# Fitting a minibinder to a Solitalea helix-turn-helix protein

The target, a helix-turn-helix protein from Solitalea: MSMILTDFEYLEETDTKFKKTLAMEIKRARESKRLTQKEFYSATGINIARIETGKQHISVKTLRVVCYTLDISLGGLFNCVRC

The starting design, a 76-residue minibinder: NELKKPLSLKQLNDMLLKLAFLVHPDPESERIGVSIFRRNKKRMKRAIKKVRKKDPKLADDMQESFDIVDEAAKAQ

A model of the two together, with the target as the first chain:
């Protein structure tokens, strides 16, 4: 598997914006479910407080668990950002 | 002639997820994300097919990100 090197480097440079946008939408979804960060941790073992800082790299496996727990789809998350 | 970056499964998934976010409402980011996607689309498509053999759930997540970007590319 591969991608063009300069394209990979560009995506790495934009990583901060990506993490902040993702953290913001995750926080909004958690709050809409009226879940505290502590309650989320108790249910999943995931430190969502660190994710919501927008400074942590998040794996897709972790993102899938977060989305499942918050009853949001990955596509729905991206579409909310587009609005 | 173009240098290629070999990607792990994690890196491929990270790049697809980042591309899906690049096509958000900012027109300049959308144009850039679509351009990167078009240059790498065939390789990413083949890679998702290989991932599906090992980890179907991860392949589903990758496919969702791929489809979001592909939809944006078709709209341009």
């Amino acid at each position: 598997m591969s991608m063009i090197l300069t394209d990979f480097e560009y995506l790495e440079e934009t990583d901060t914006k990506f993490k902040k946008t993702l953290a913001m939408e995750i926080k909004r979804a958690r709050e809409s479910k009226r879940l505290t960060q502590k309650e989320f941790y108790s249910a999943t073992g995931i430190n969502i407080a660190r994710i919501e800082t927008g400074k942590q790299h998040i794996s897709v496996k972790t993102l899938r668990v977060v989305c499942y727990t918050l009853d949001i789809s990955l596509g729905g998350l991206f579409n909310c950002v587009r609005c | 002639n173009e240098l290629k970056k070999p990607l792990s499964l994690k890196q491929l998934n990270d790049m697809l997820l980042k591309l899906a976010f690049l096509v958000h409402p900012d027109p300049e980011s959308e144009r850039i994300g679509v351009s990167i996607f078009r240059r790498n689309k065939k390789r990413m498509k083949r890679a998702i097919k290989k991932v599906r053999k090992k980890d179907p759930k991860l392949a589903d997540d990758m496919q969702e990100s791929f489809d979001i970007v592909d939809e944006a590319a078709k709209a341009q």

At the start, binder helix 1 lay against a largely hydrophobic target surface including Phe8, Leu11, Phe18 and Phe78, while helix 2 met target Asp7, Tyr10 and the N-terminus. Nothing was measured in a lab: structures and outcomes alike were computed. Each trial modified the working design, meaning the best so far.

## 1. F21L

Binder Phe21, in helix 1, rested against target Phe18, Phe78 and Val81. With leucine there, predicted recognition deteriorated sharply. No reliable complex emerged, suggesting that a smaller aliphatic side chain could not stand in for the ring.

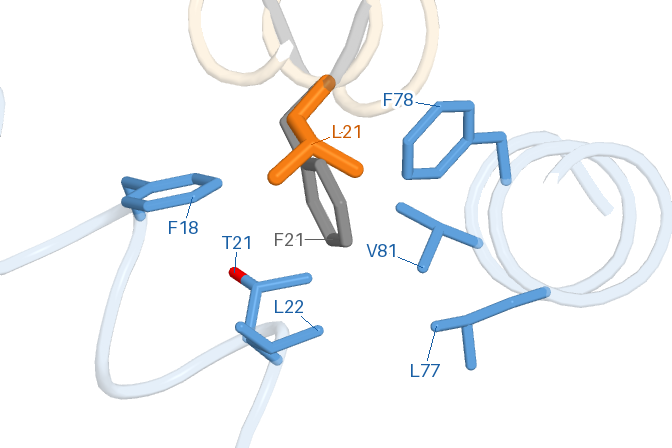
F21L overlaid on the earlier pose near target Phe18 and Phe78, with the old side chain gray, the new one orange and target residues blue. The close-ups each come from a single predicted structure, whose polar contacts are dashed; a bond that most other predictions lack is treated as absent in the text.

## 2. R39L and A47I

In helix 2, binder Arg39 touched target Ile4 and formed a salt bridge with Asp7, while binder Ala47 touched target Met1. Predicted binding after these replacements was far weaker, with no dependable pose. Lost charge pairing or crowding at position 47 could have been responsible.

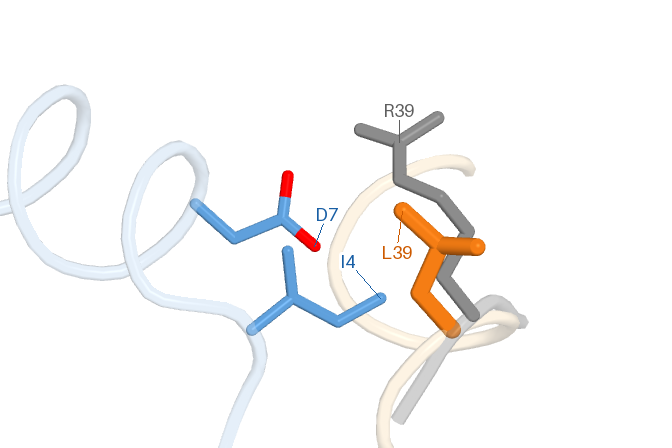
R39L overlaid on the earlier pose beside target Ile4 and Asp7.

## 3. R39V and A47L

The same binder residues, facing target Asp7 and Met1, received different aliphatic side chains. The variant performed far worse than the working design in prediction, again without a settled pose. Both pairs removed a charge and added bulk, leaving the causes entangled.

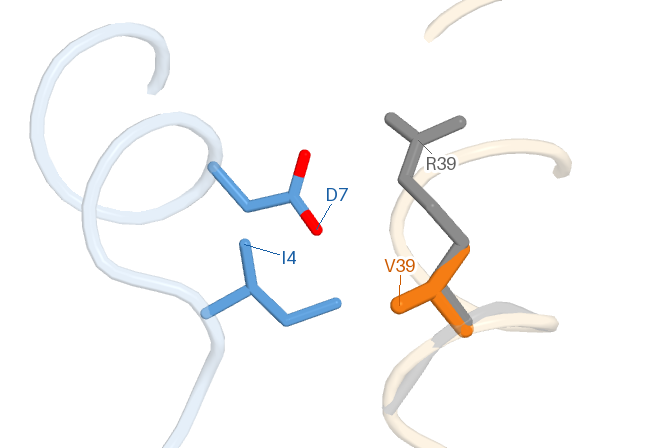
R39V overlaid on the earlier pose beside target Ile4 and Asp7.

## 4. N13D and E71K

Neither binder Asn13 (helix 1) nor Glu71 (helix 3) had a steady target contact. Put simply, the pair was predicted to make the binder stick much more tightly, and both were kept.

The pose shifted. Asp13 met target Ser59 and Val60, hydrogen bonding to the latter's backbone, while binder Leu7 left the target's N-terminus. Lys71 made no steady contact. The new anchorage plausibly helped, though neither replacement was tested alone.

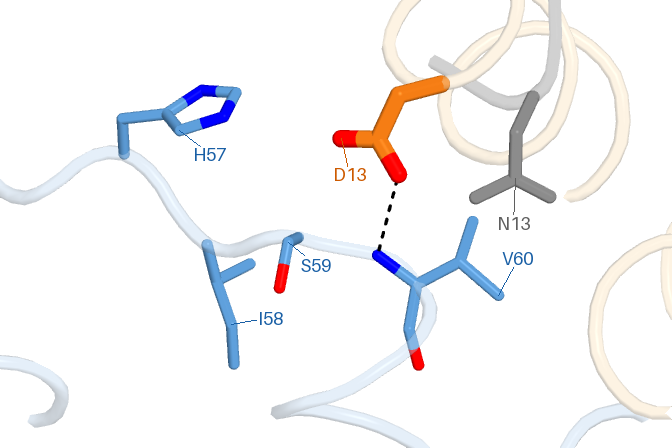
N13D beside target Ile58, Ser59 and Val60.

## 5. L17H and F21E

Binder Leu17 touched target Phe18, Ile58 and Val60; binder Phe21 touched target Lys17, Phe18, Thr21 and Phe78. The variant was expected to bind far less tightly. It had no credible pose, probably because polar groups were costly to bury on this oily surface.

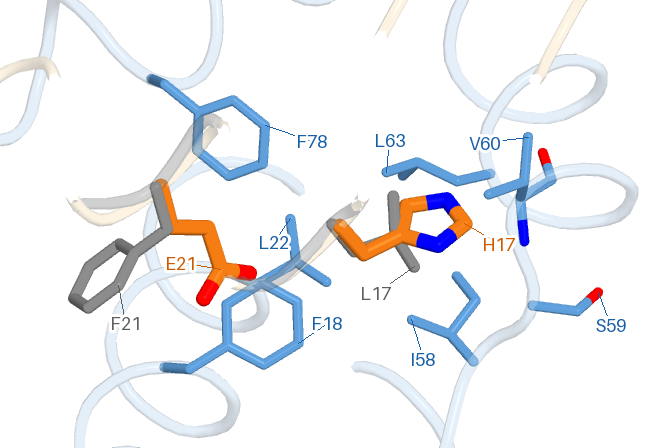
F21E and L17H overlaid on the earlier pose near target Phe18, Val60 and Phe78.

## 6. A20F, M62F and S65L

Binder Ala20 touched target Phe78. In helix 3, binder Met62 touched target Val60, and binder Ser65 grazed target Leu74. With all three replaced, predicted recognition improved, and this became the working design.

Phe20 reached target Leu77 as well as Phe78, Phe62 stayed on Val60, and Leu65 spanned Val60 and Leu74. Together, the larger hydrophobic side chains probably filled the interface better.

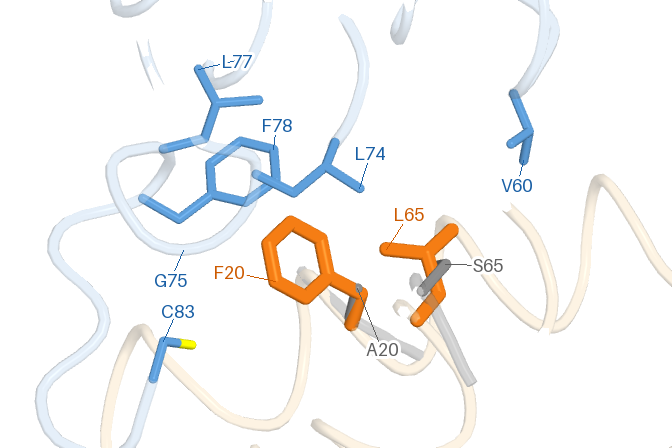
A20F and S65L near target Val60, Leu74, Leu77 and Phe78.

## 7. E64Q and L65K

Binder Glu64 and Leu65 both touched target Leu74, with Leu65 also on Val60. Predicted binding after these replacements was much weaker, and no pose was trustworthy. Lysine's charge likely suited this nonpolar patch poorly, although E64Q may have contributed.

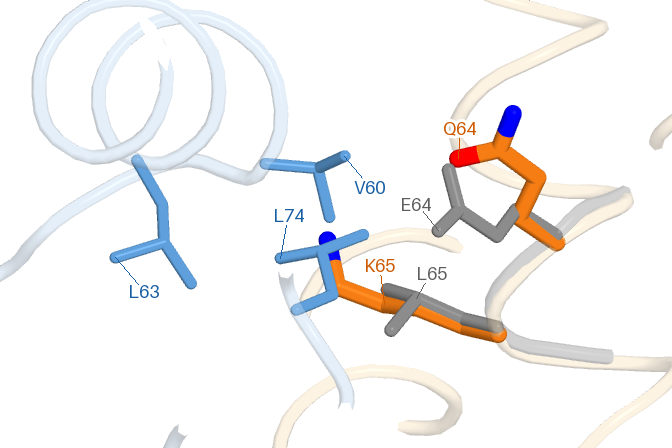
L65K and E64Q overlaid on the earlier pose near target Val60 and Leu74.

## 8. L19W, L22M and E64M

Binder Leu19 grazed target Leu11, binder Leu22 touched target Tyr10 and Thr14, and binder Glu64 touched target Leu74. The modelled variant performed far worse than the working design.

Met22 added target Leu11, but Trp19 found no steady partner and Met64 only brushed Leu74. Binder Phe21 also lost target Thr14 and Lys17, so the replacements may have disturbed helix 1's seating.

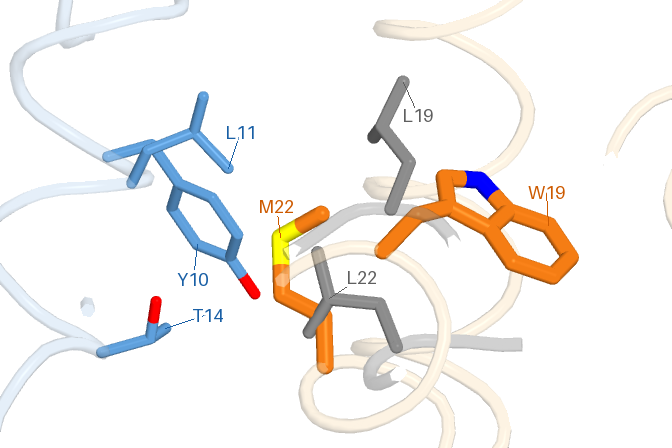
L22M and L19W near target Tyr10, Leu11 and Thr14.

## 9. L58N

Binder Leu58, in helix 3, lay against target Lys61. Asparagine was predicted to make the binder stick less tightly. It scarcely reached Lys61, suggesting that leucine had been usefully covering the lysine's hydrocarbon stem.

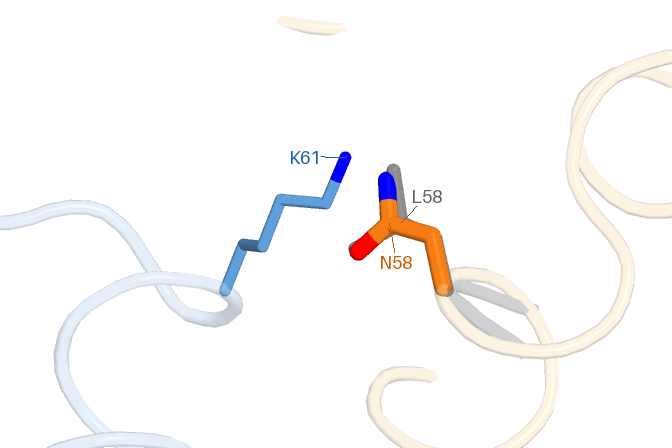
L58N beside target Lys61.

## 10. L22V and I36L

Binder Leu22 touched target Tyr10 and Thr14; binder Ile36, in helix 2, touched target Asp7 and Tyr10. The variant was expected to bind far less tightly.

Both positions kept their partners and Leu36 added target Leu11, although binder His24 lost target Phe78. These modest changes did not explain so large a drop.

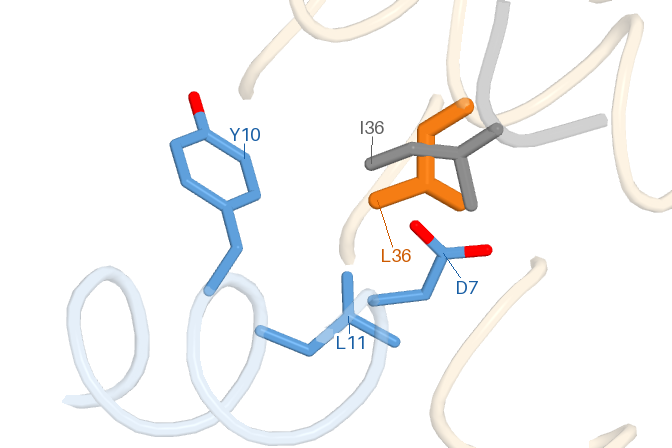
I36L near target Asp7, Tyr10 and Leu11.

## 11. D13N, H24Y and E30K

Binder Asp13 hydrogen bonded to target Val60's backbone, binder His24 touched target Phe78 and Cys80, and binder Glu30 had no steady contact. With these replacements, predicted recognition continued essentially unaltered, so the working design stayed.

Asn13 bonded to the backbones of target Ile58 and Val60, Tyr24 bonded to that of Gly75, and Lys30 remained unengaged. Hydrogen bonding at position 13 therefore seemed more important than charge.

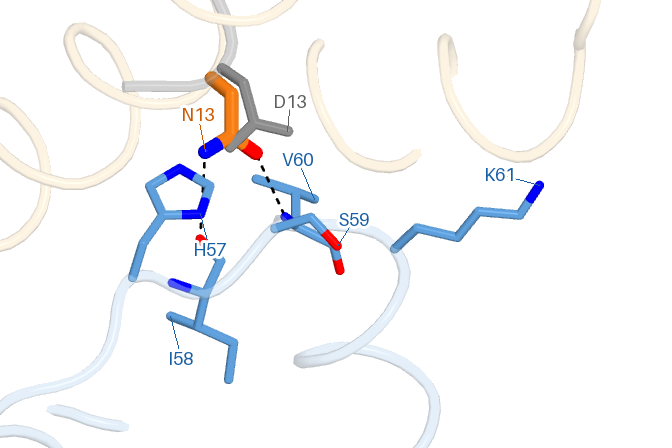
D13N beside target Ile58, Ser59 and Val60.

## 12. D14G, L19K and A72R

Binder Asp14 sat near the like-charged target Asp15, binder Leu19 grazed target Leu11, and binder Ala72 had no steady contact. Predicted binding afterwards was far weaker, with no convincing pose. Glycine may have destabilized helix 1, or the added positive charges may have been poorly accommodated.

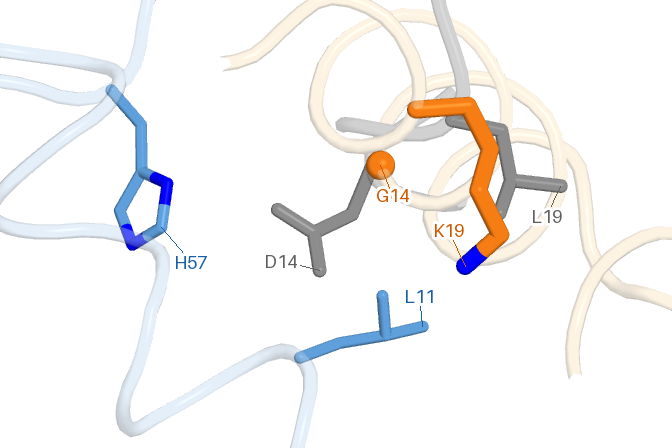
L19K and D14G near target Leu11 and His57.

## 13. K18R and E30Q

Binder Lys18 lay on target Leu11 and Phe18 and formed a salt bridge with Asp15; binder Glu30 had no steady partner. The variant performed worse than the working design in prediction.

Arg18 kept the bridge but lost target Phe18, and Gln30 stayed unengaged. Lysine perhaps combined packing and charge pairing better, though E30Q could not be excluded.

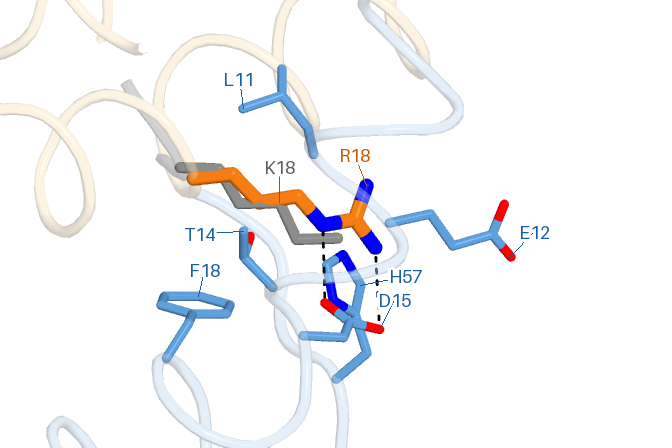
K18R near target Leu11, Asp15 and Phe18.

## 14. D14L and E30Q

Binder Asp14, near target Asp15, was replaced alongside the unengaged binder Glu30. Put simply, the binder was predicted to stick less tightly.

Leu14 removed the like-charge pairing and reached target Phe8, so its contacts did not explain the decline. E30Q, shared with the previous trial, remained a possible cause.

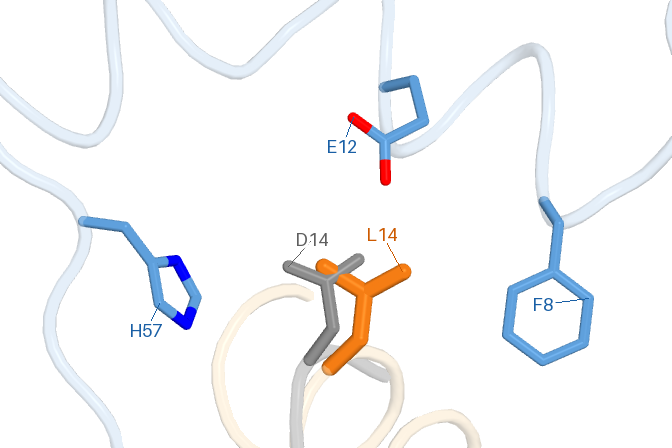
D14L near target Phe8, Glu12 and His57.

## 15. F20I and F21K

Binder Phe20 touched target Leu77 and Phe78, while binder Phe21 spanned target Thr14, Lys17, Phe18, Thr21 and Phe78. The variant was expected to bind far less tightly.

Ile20 kept only Phe78, and Lys21 only Phe18 and Thr21. Losing both rings probably hollowed out the hydrophobic center.

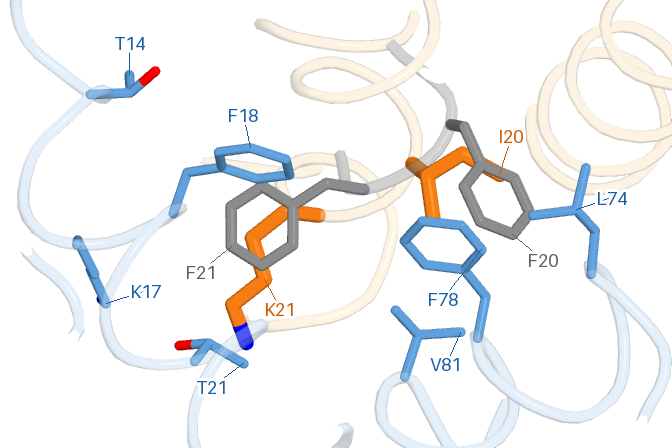
F21K and F20I near target Phe18, Thr21 and Phe78.

## 16. L19F, R39M and A72E

Binder Leu19 grazed target Leu11, binder Arg39 paired with target Asp7, and binder Ala72 had no steady contact. With all three replaced, predicted recognition deteriorated severely.

The pose shifted: Phe19 brushed target Phe78, Met39 touched Met3, and Glu72 formed a salt bridge with Arg82. That bridge apparently could not offset the losses, which included the Asp7 bridge and contacts with target Phe8.

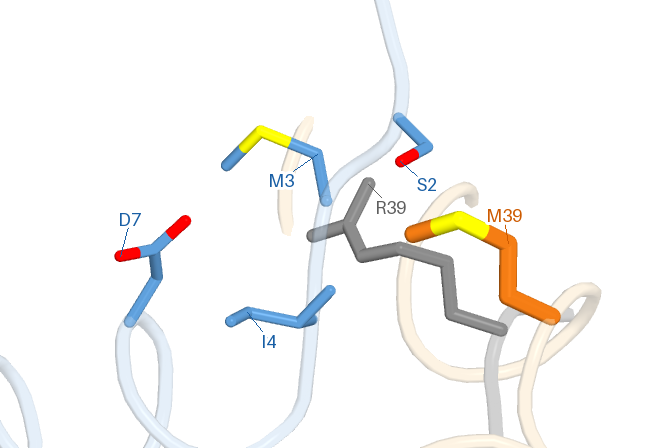
R39M near target Met3, Ile4 and Asp7.

## 17. P25Q

Binder Pro25, in the loop after helix 1, had no steady target contact. Predicted binding after P25Q was stronger, and the replacement was kept.

Gln25 only brushed target Lys17, but binder Phe20 and Ile68 gained contact with target Gly75, and binder Glu64 hydrogen bonded to its backbone. Removing proline's constraint may have let the helices settle closer.

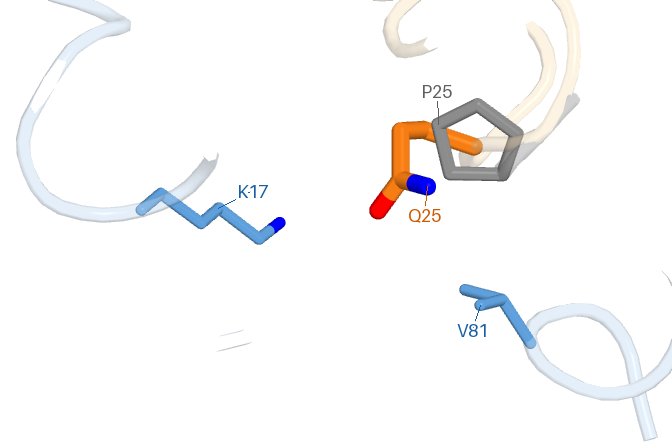
P25Q near target Lys17 and Val81.

## 18. Q25D and L58I

Binder Gln25 brushed target Lys17, and binder Leu58 lay on target Lys61. The modelled variant performed on par with the working design and was not adopted.

Ile58 preserved the packing. Binder Asp25 and Asp26 formed salt bridges with target Lys17, while binder Asp55 lost its bridge to target Lys61, so gains and losses may have cancelled.

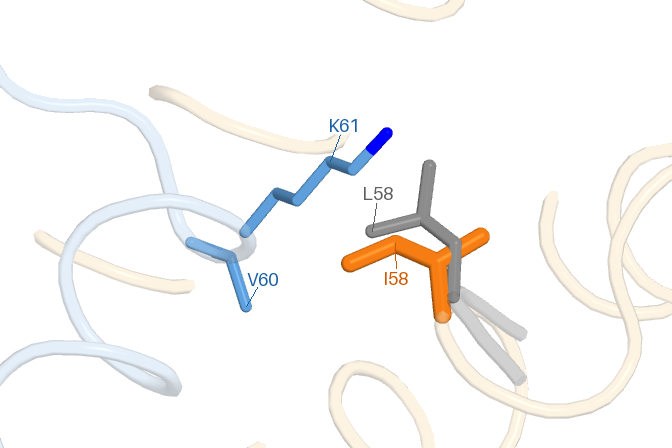
L58I beside target Val60 and Lys61.

## What the predictions favored

The best design came from trial 17 and carried N13D, A20F, P25Q, M62F, S65L and E71K. Its predicted binding was far stronger than the starting design's.

Final sequence: NELKKPLSLKQLDDMLLKLFFLVHQDPESERIGVSIFRRNKKRMKRAIKKVRKKDPKLADDFQELFDIVDKAAKAQ

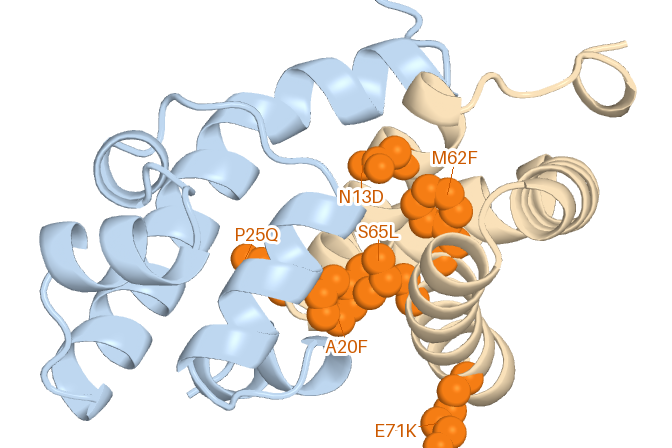
The final complex, with the target pale blue, the binder pale orange and side chains differing from the start as orange spheres.

The predictions favored a hydrophobic center: binder Phe21 against target Phe18 and Phe78, flanked by Leu17 and Phe20, with binder Phe62 and Leu65 covering target Val60 and Leu74. Binder position 58 suited leucine or isoleucine against target Lys61. Single replacements supported positions 21, 25 and 58; the other preferences were inferred from combinations.

Around that center, the favored binder had aspartate or asparagine at 13 for the target's Val60 backbone, lysine at 18 for target Asp15, arginine at 39 for target Asp7, and glutamine or aspartate rather than proline at 25. The predictions argued against shrinking Phe21, putting charges on the hydrophobic patches, or giving up the Asp7 salt bridge, and extra contacts alone did not guarantee a gain.